Student: The target is a bacterial superoxide dismutase, with this sequence: MKFKLPDLAYDKKSFNTFISEEGFNYHYGKHHQTYVNNLNSLVTNTKWEVLCLENIIIDSTKEGEVALFNNAAQHYNHSFFWNSITPNQGSQPSEQLLELIGKSYGTLDNFKQQFTQTATKLFGSGWVWLTLNQNNELELMSLKDADTPIVHGHKPLLTLDVWEHAYYIDHRNARPTFIQEFWNFINWEFVNKNLKQ

The starting design is a minibinder of 76 residues: MERTRFTMAELAKKFSPEGKRILEKARRRQARAKARLEREIGGRPSTDEEGFELNERLVEIQLEALKALRALRAAQ

Where do the two meet?

Tutor: The structures and outcomes here all come from a prediction model, so real binding may differ. The binder's third helix supplies most of the interface. Its D48 sits against target E164 and H165, its F52 against H31, T34 and Y35, and its N55 and E56 hydrogen bond to N71 and N38, respectively. Further along, binder V59, Q62 and L63 gather around target L42. Near the binder's N terminus, T7 and E10 meet target K47.

Student: The first step is L63P, in the third helix. What happens?

Tutor: It underperforms the starting design in silico. Binder L63 rests against target S41 and L42, whereas the proline variant cannot be placed reliably on the target. Proline lacks the backbone NH that a helix needs, so it probably distorts the main binding helix as well as removing a hydrophobic contact. Leucine stays.

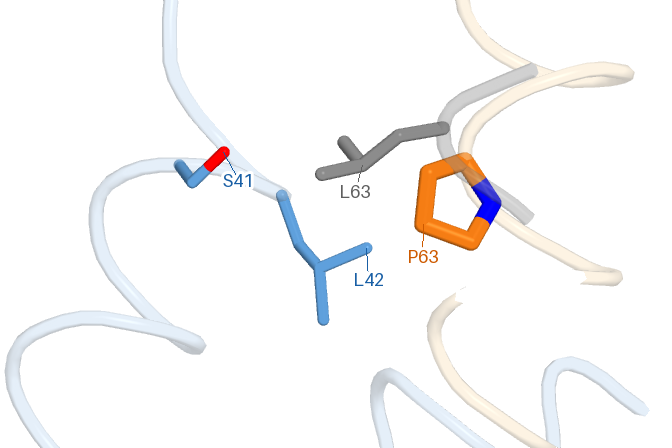
L63P beside target S41 and L42, with the old side chain in gray, the new one in orange and target residues in blue. Only one of the repeated predictions is pictured each time, with dashes for its possible hydrogen bonds; the discussion ignores those that don't recur across predictions.

Student: What about R5L, in the loop before the first helix?

Tutor: This replacement outperforms the start by a wide margin in silico. The arginine only grazes target N45, T46 and K47, while the leucine settles against N45 and T46. Next door, binder F6 gains a backbone-to-backbone hydrogen bond with target K47, although binder Q62 loses its bond to the backbone of target A67. A shorter, uncharged side chain may let the loop lie close enough for the backbones to pair. R5L is carried forward.

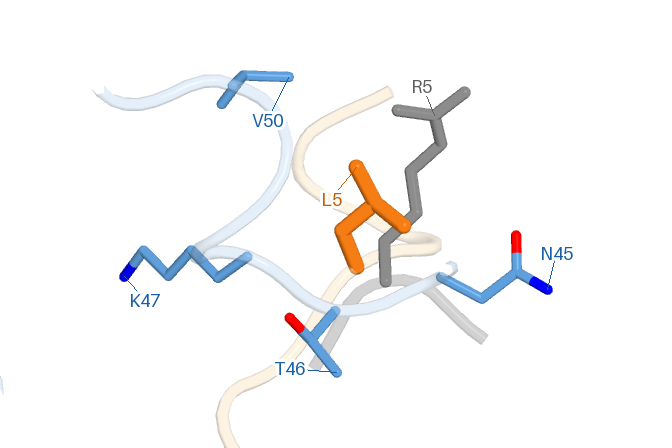
R5L with target N45, T46, K47 and V50.

Student: And R70H, late in the third helix?

Tutor: In silico it is about level with the best design so far. Arginine hydrogen bonds to the backbone of target T44 and N45, and histidine leans against N45 instead. Either those bonds add little or the new contact makes up for them. R70 is kept.

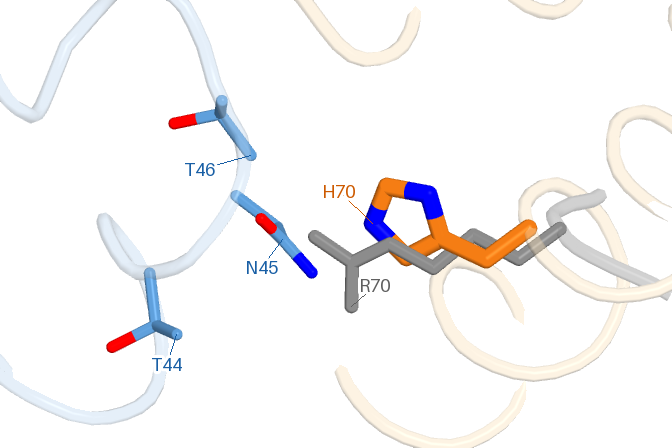
R70H near target T44, N45 and T46.

Student: How does R27L, in the second helix, fare?

Tutor: It underperforms badly in silico. In this design the arginine merely brushes target E63, G64 and E65, and leucine finds no lasting contact. Elsewhere, the backbone bond between binder F6 and target K47 disappears, and binder D48 changes how it bonds to target E164. The local contacts hardly explain so large a drop, though a hydrophobic residue may be a poor neighbor for two target glutamates. Arginine remains.

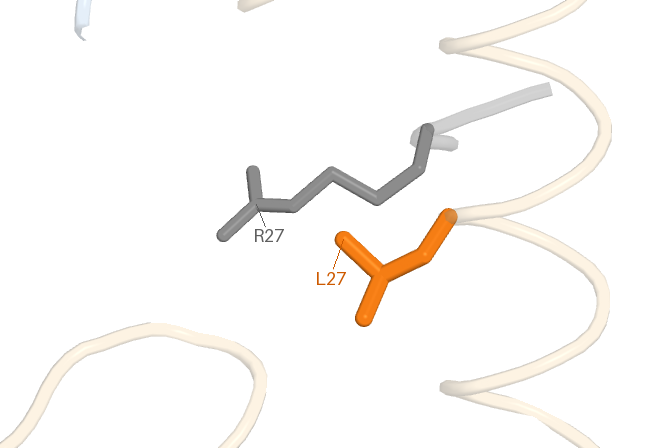
R27L, with the old binder laid onto the new pose and no target residue close enough to draw.

Student: What does T47K do, in the loop leading into the third helix?

Tutor: The variant heavily underperforms the best design so far in silico. Threonine makes only glancing contact with target S125 and E164, yet with lysine there is no dependable prediction of how the binder sits. Perhaps a long, positive side chain fits poorly here, with target K144 nearby, or perhaps threonine helps start the helix. The replacement is dropped.

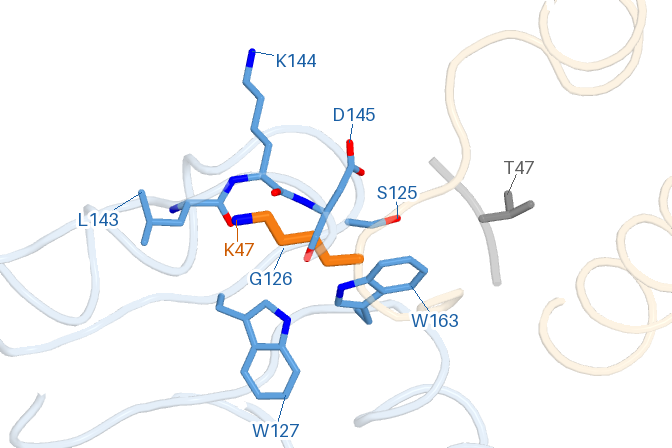
T47K laid onto the earlier design's pose, among target residues including S125, K144, D145 and W163.

Student: And N55D, within the third helix?

Tutor: In silico it underperforms by a large margin. The hydrogen bond from binder N55 to target N71 is lost, aspartate holds no steady contact, and the binder adopts a different pose. The two side chains are nearly the same shape, but aspartate is charged and cannot donate a hydrogen bond, which suggests that this spot needs a neutral amide. N55 stays.

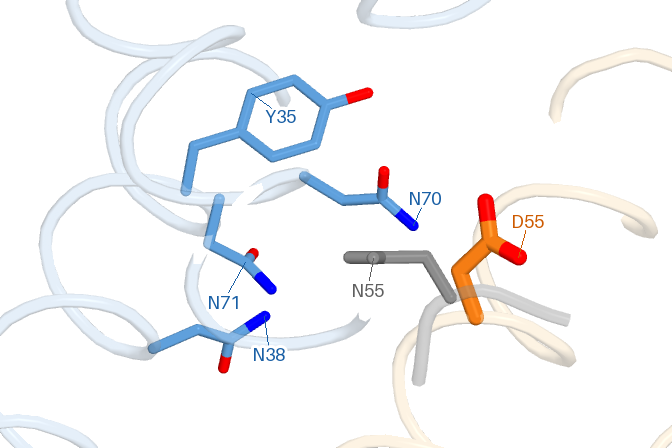
N55D with target Y35, N38, N70 and N71.

Student: What comes of Q62E, two turns along?

Tutor: It outperforms the best design so far in silico. Glutamine lies against target L42 and A67 and hydrogen bonds to E65. Glutamate touches all three and hydrogen bonds to the backbone of target A67 and L68. Backbone NH groups near the start of a helix are good partners for a carboxylate, which may outweigh the like charge of target E65 close by. Binder M8 also gains contact and a backbone hydrogen bond with target E65, and binder L5 reaches target K47, while binder D48 loses some contact with target E164. The design is now R5L+Q62E.

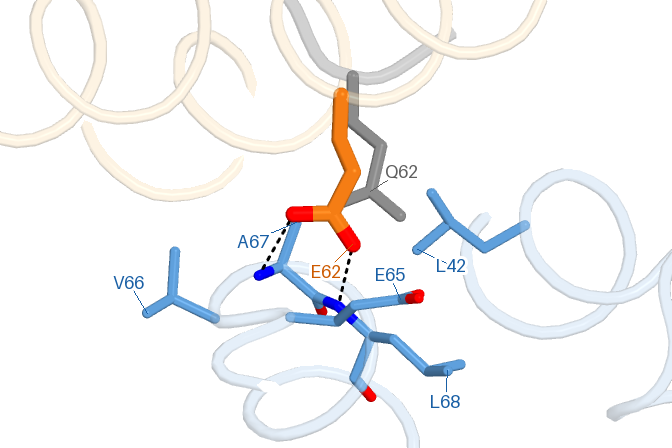
Q62E among target L42, E65, V66, A67 and L68.

Student: How about E56S, in the same helix?

Tutor: The computed result is essentially unchanged. Glutamate hydrogen bonds to target N38, while the shorter serine has no regular partner. That bond appears to be dispensable, but with nothing gained, E56 is retained.

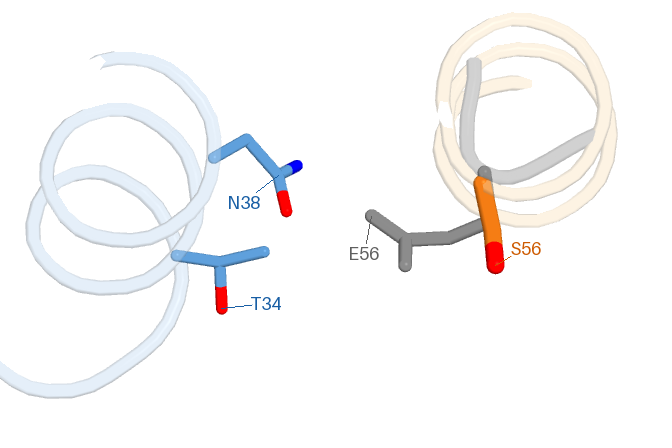
E56S beside target T34 and N38.

Student: What happens with G51D, early in the third helix?

Tutor: In silico, this one outperforms R5L+Q62E. Glycine scarcely reaches target W163, whereas aspartate rests against it, despite the nearby negative charge of target D145. The surroundings adjust too: binder P45 meets target F123, and binder D48 gains hydrogen bonds to target S125 and the E164 backbone. Binder R44 loses its bonds to the backbone of target F123 and S125, but also its closeness to the positive target K144. Adding a side chain plausibly fills a gap and steadies the helix. G51D joins the other two replacements.

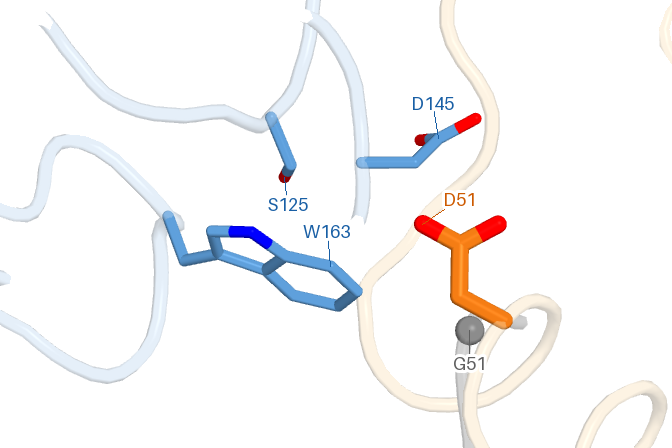
G51D with target S125, D145 and W163.

Student: And Q30I, in the second helix?

Tutor: It roughly ties with the best design so far in silico. Glutamine lies against target V66, and isoleucine gives up that contact. Binder E62 gains a bond to the V66 backbone but leaves target L42, and binder D48 loses its bond to the target E164 backbone. These shifts may be minor or may cancel out. Q30 stays.

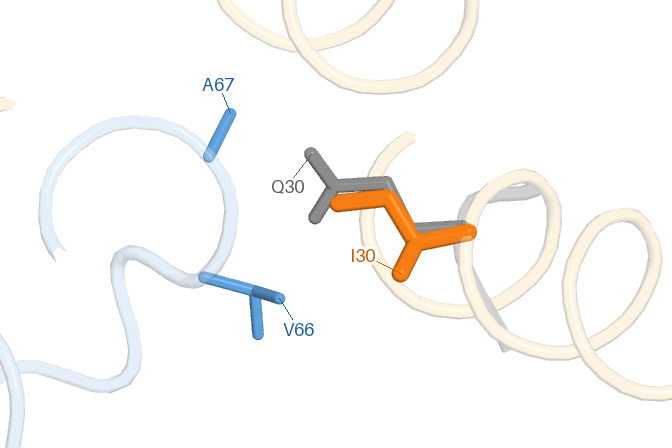
Q30I near target V66 and A67.

Student: Back at binder position 70, what does R70T do?

Tutor: It neither outperforms nor underperforms in silico. The bonds to the backbone of target T44 and N45 go, and threonine puts no stable contact in their place. Together with the histidine result, this suggests that R70 contributes little. The design is left as it is.

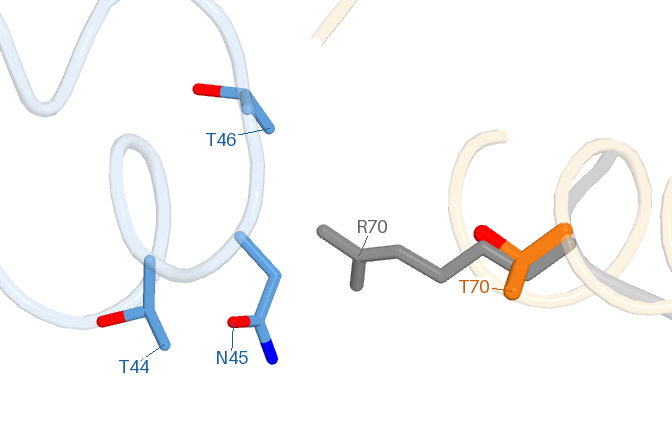
R70T beside target T44, N45 and T46.

Student: What about D51S, in the third helix?

Tutor: The two versions come out about even in silico. Serine keeps the contact with target W163 and removes the like-charge pairing with target D145. The earlier gain therefore seems to come from having a small side chain in place of glycine, with no need for a negative charge. D51 is kept.

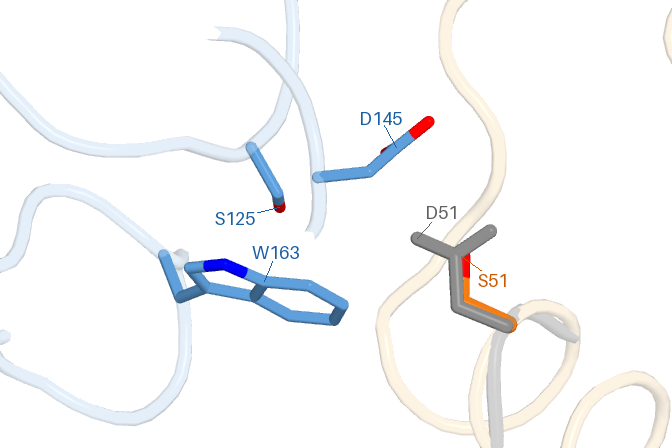
D51S with target S125, D145 and W163.

Student: How does E62Y, further down that helix, turn out?

Tutor: Tyrosine performs much like glutamate in silico. It gives up the bonds to the backbone of target A67 and L68, but bonds to the L42 backbone and still touches L42 and E65, now without charge repulsion. Binder R27 trades its bond to target E63 for a salt bridge with E65, while binder M8 and L66 lose their packing against target E65 and T46, respectively. Both glutamate and tyrosine reach the target backbone, as glutamine no longer does after R5L, and that may be what counts. E62 remains.

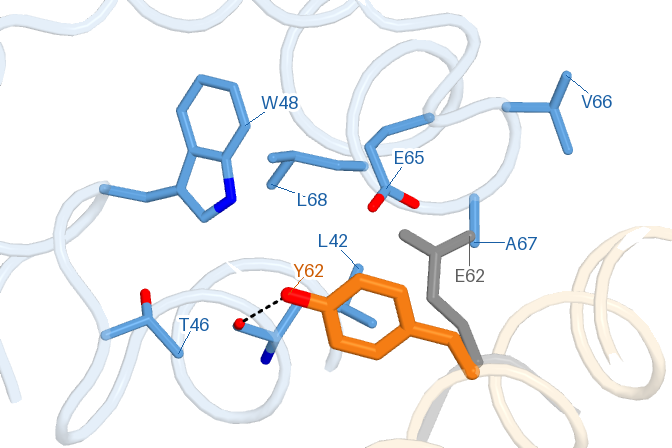
E62Y among target residues including L42, E65, A67 and L68.

Student: And R27H, in the second helix?

Tutor: It makes no clear difference in silico. By this stage the arginine hydrogen bonds to the backbone of target E63. Histidine only skims target G64, and binder V59 picks up contact with target A67. So neither arginine nor its bond looks essential. Histidine's polarity may be why it is tolerated where leucine is not, although the two replacements are made in different designs. R27 stays.

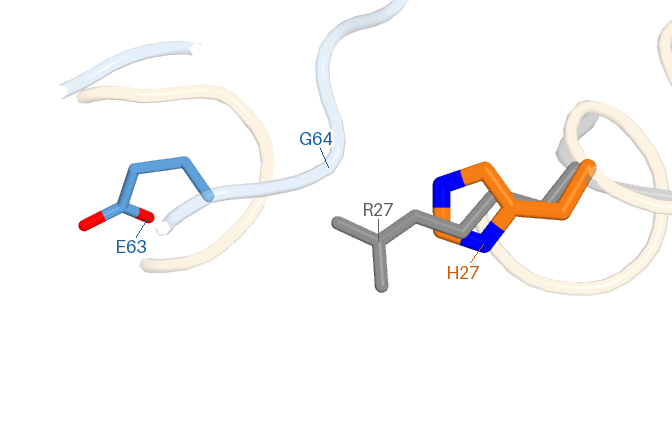
R27H near target E63 and G64.

Student: What is the effect of F52S, in the third helix?

Tutor: In silico the variant keeps pace with the best design so far. Phenylalanine now sits against target H31 and H165, while serine hardly reaches H31. Binder D48 also loses its bond to target S125 and rearranges at E164. Removing an aromatic ring from an interface is often costly, and the contacts don't explain why it is tolerated here. F52 is retained.

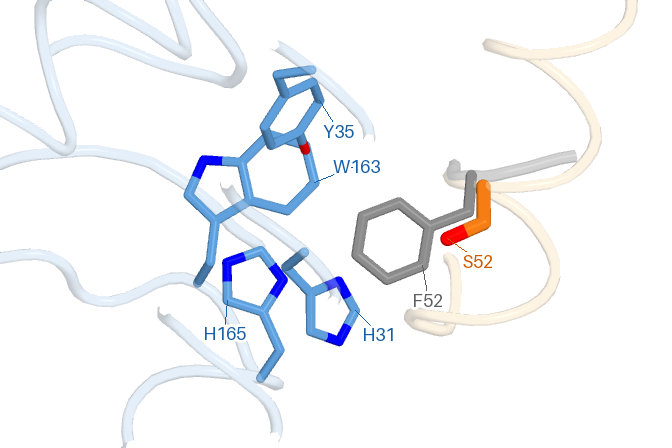
F52S with target H31, Y35, W163 and H165.

Student: How about A9L, in the first helix?

Tutor: That underperforms in silico. Alanine has faint contact with target E63 and E65, and leucine has equally faint contact with N45. The larger change is in the preceding loop: binder F6 takes the place of binder L5 against target N45 and T46, and loses its backbone bond to K47. A new salt bridge from binder R27 to target E65 apparently does not compensate. The added bulk probably shifts the loop, and A9 stays.

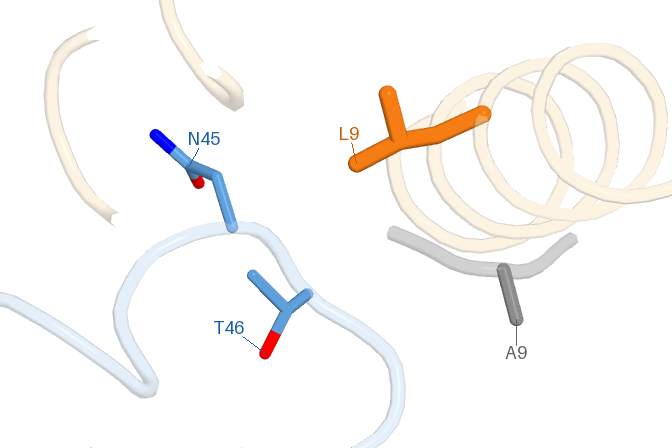
A9L, with the old binder laid onto the new pose, near target N45 and T46.

Student: Which design is best overall?

Tutor: R5L+G51D+Q62E, which far outperforms the start in silico and has a confidently predicted interface. Its sequence is: MERTLFTMAELAKKFSPEGKRILEKARRRQARAKARLEREIGGRPSTDEEDFELNERLVEIELEALKALRALRAAQ

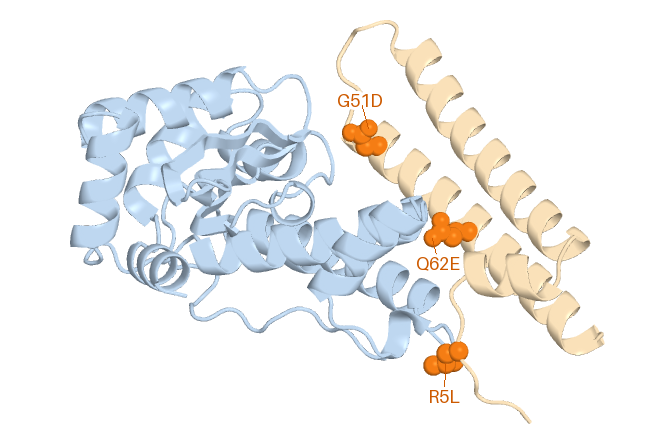
The whole final complex, with the target in pale blue, the binder in pale orange and the side chains of R5L+G51D+Q62E as orange spheres.

Student: So what does this target want from a binder?

Tutor: The predictions favor a continuous helix running from target W163 to L42, supported by an N-terminal loop lying along target N45 to K47. In that loop they prefer leucine to arginine at binder position 5, with the backbone of binder F6 paired to target K47.

On the helix, they favor a small side chain such as aspartate or serine at position 51 against target W163, and asparagine at 55 facing target N71. Position 62 does well with a residue that bonds to the target backbone, either glutamate or tyrosine. Binder V59 and L63 provide hydrophobic contact around target L42, and binder D48 makes a polar network at target S125, E164 and H165, though no step replaces D48 or V59. Binder positions 30, 52, 56 and 70 tolerate the replacements tried, each on its own.

The predictions argue against proline at binder position 63, aspartate at 55, lysine at 47, and leucine at 9 or 27. Those last three positions have little direct contact with the target, so the edge of the modelled interface needs care too.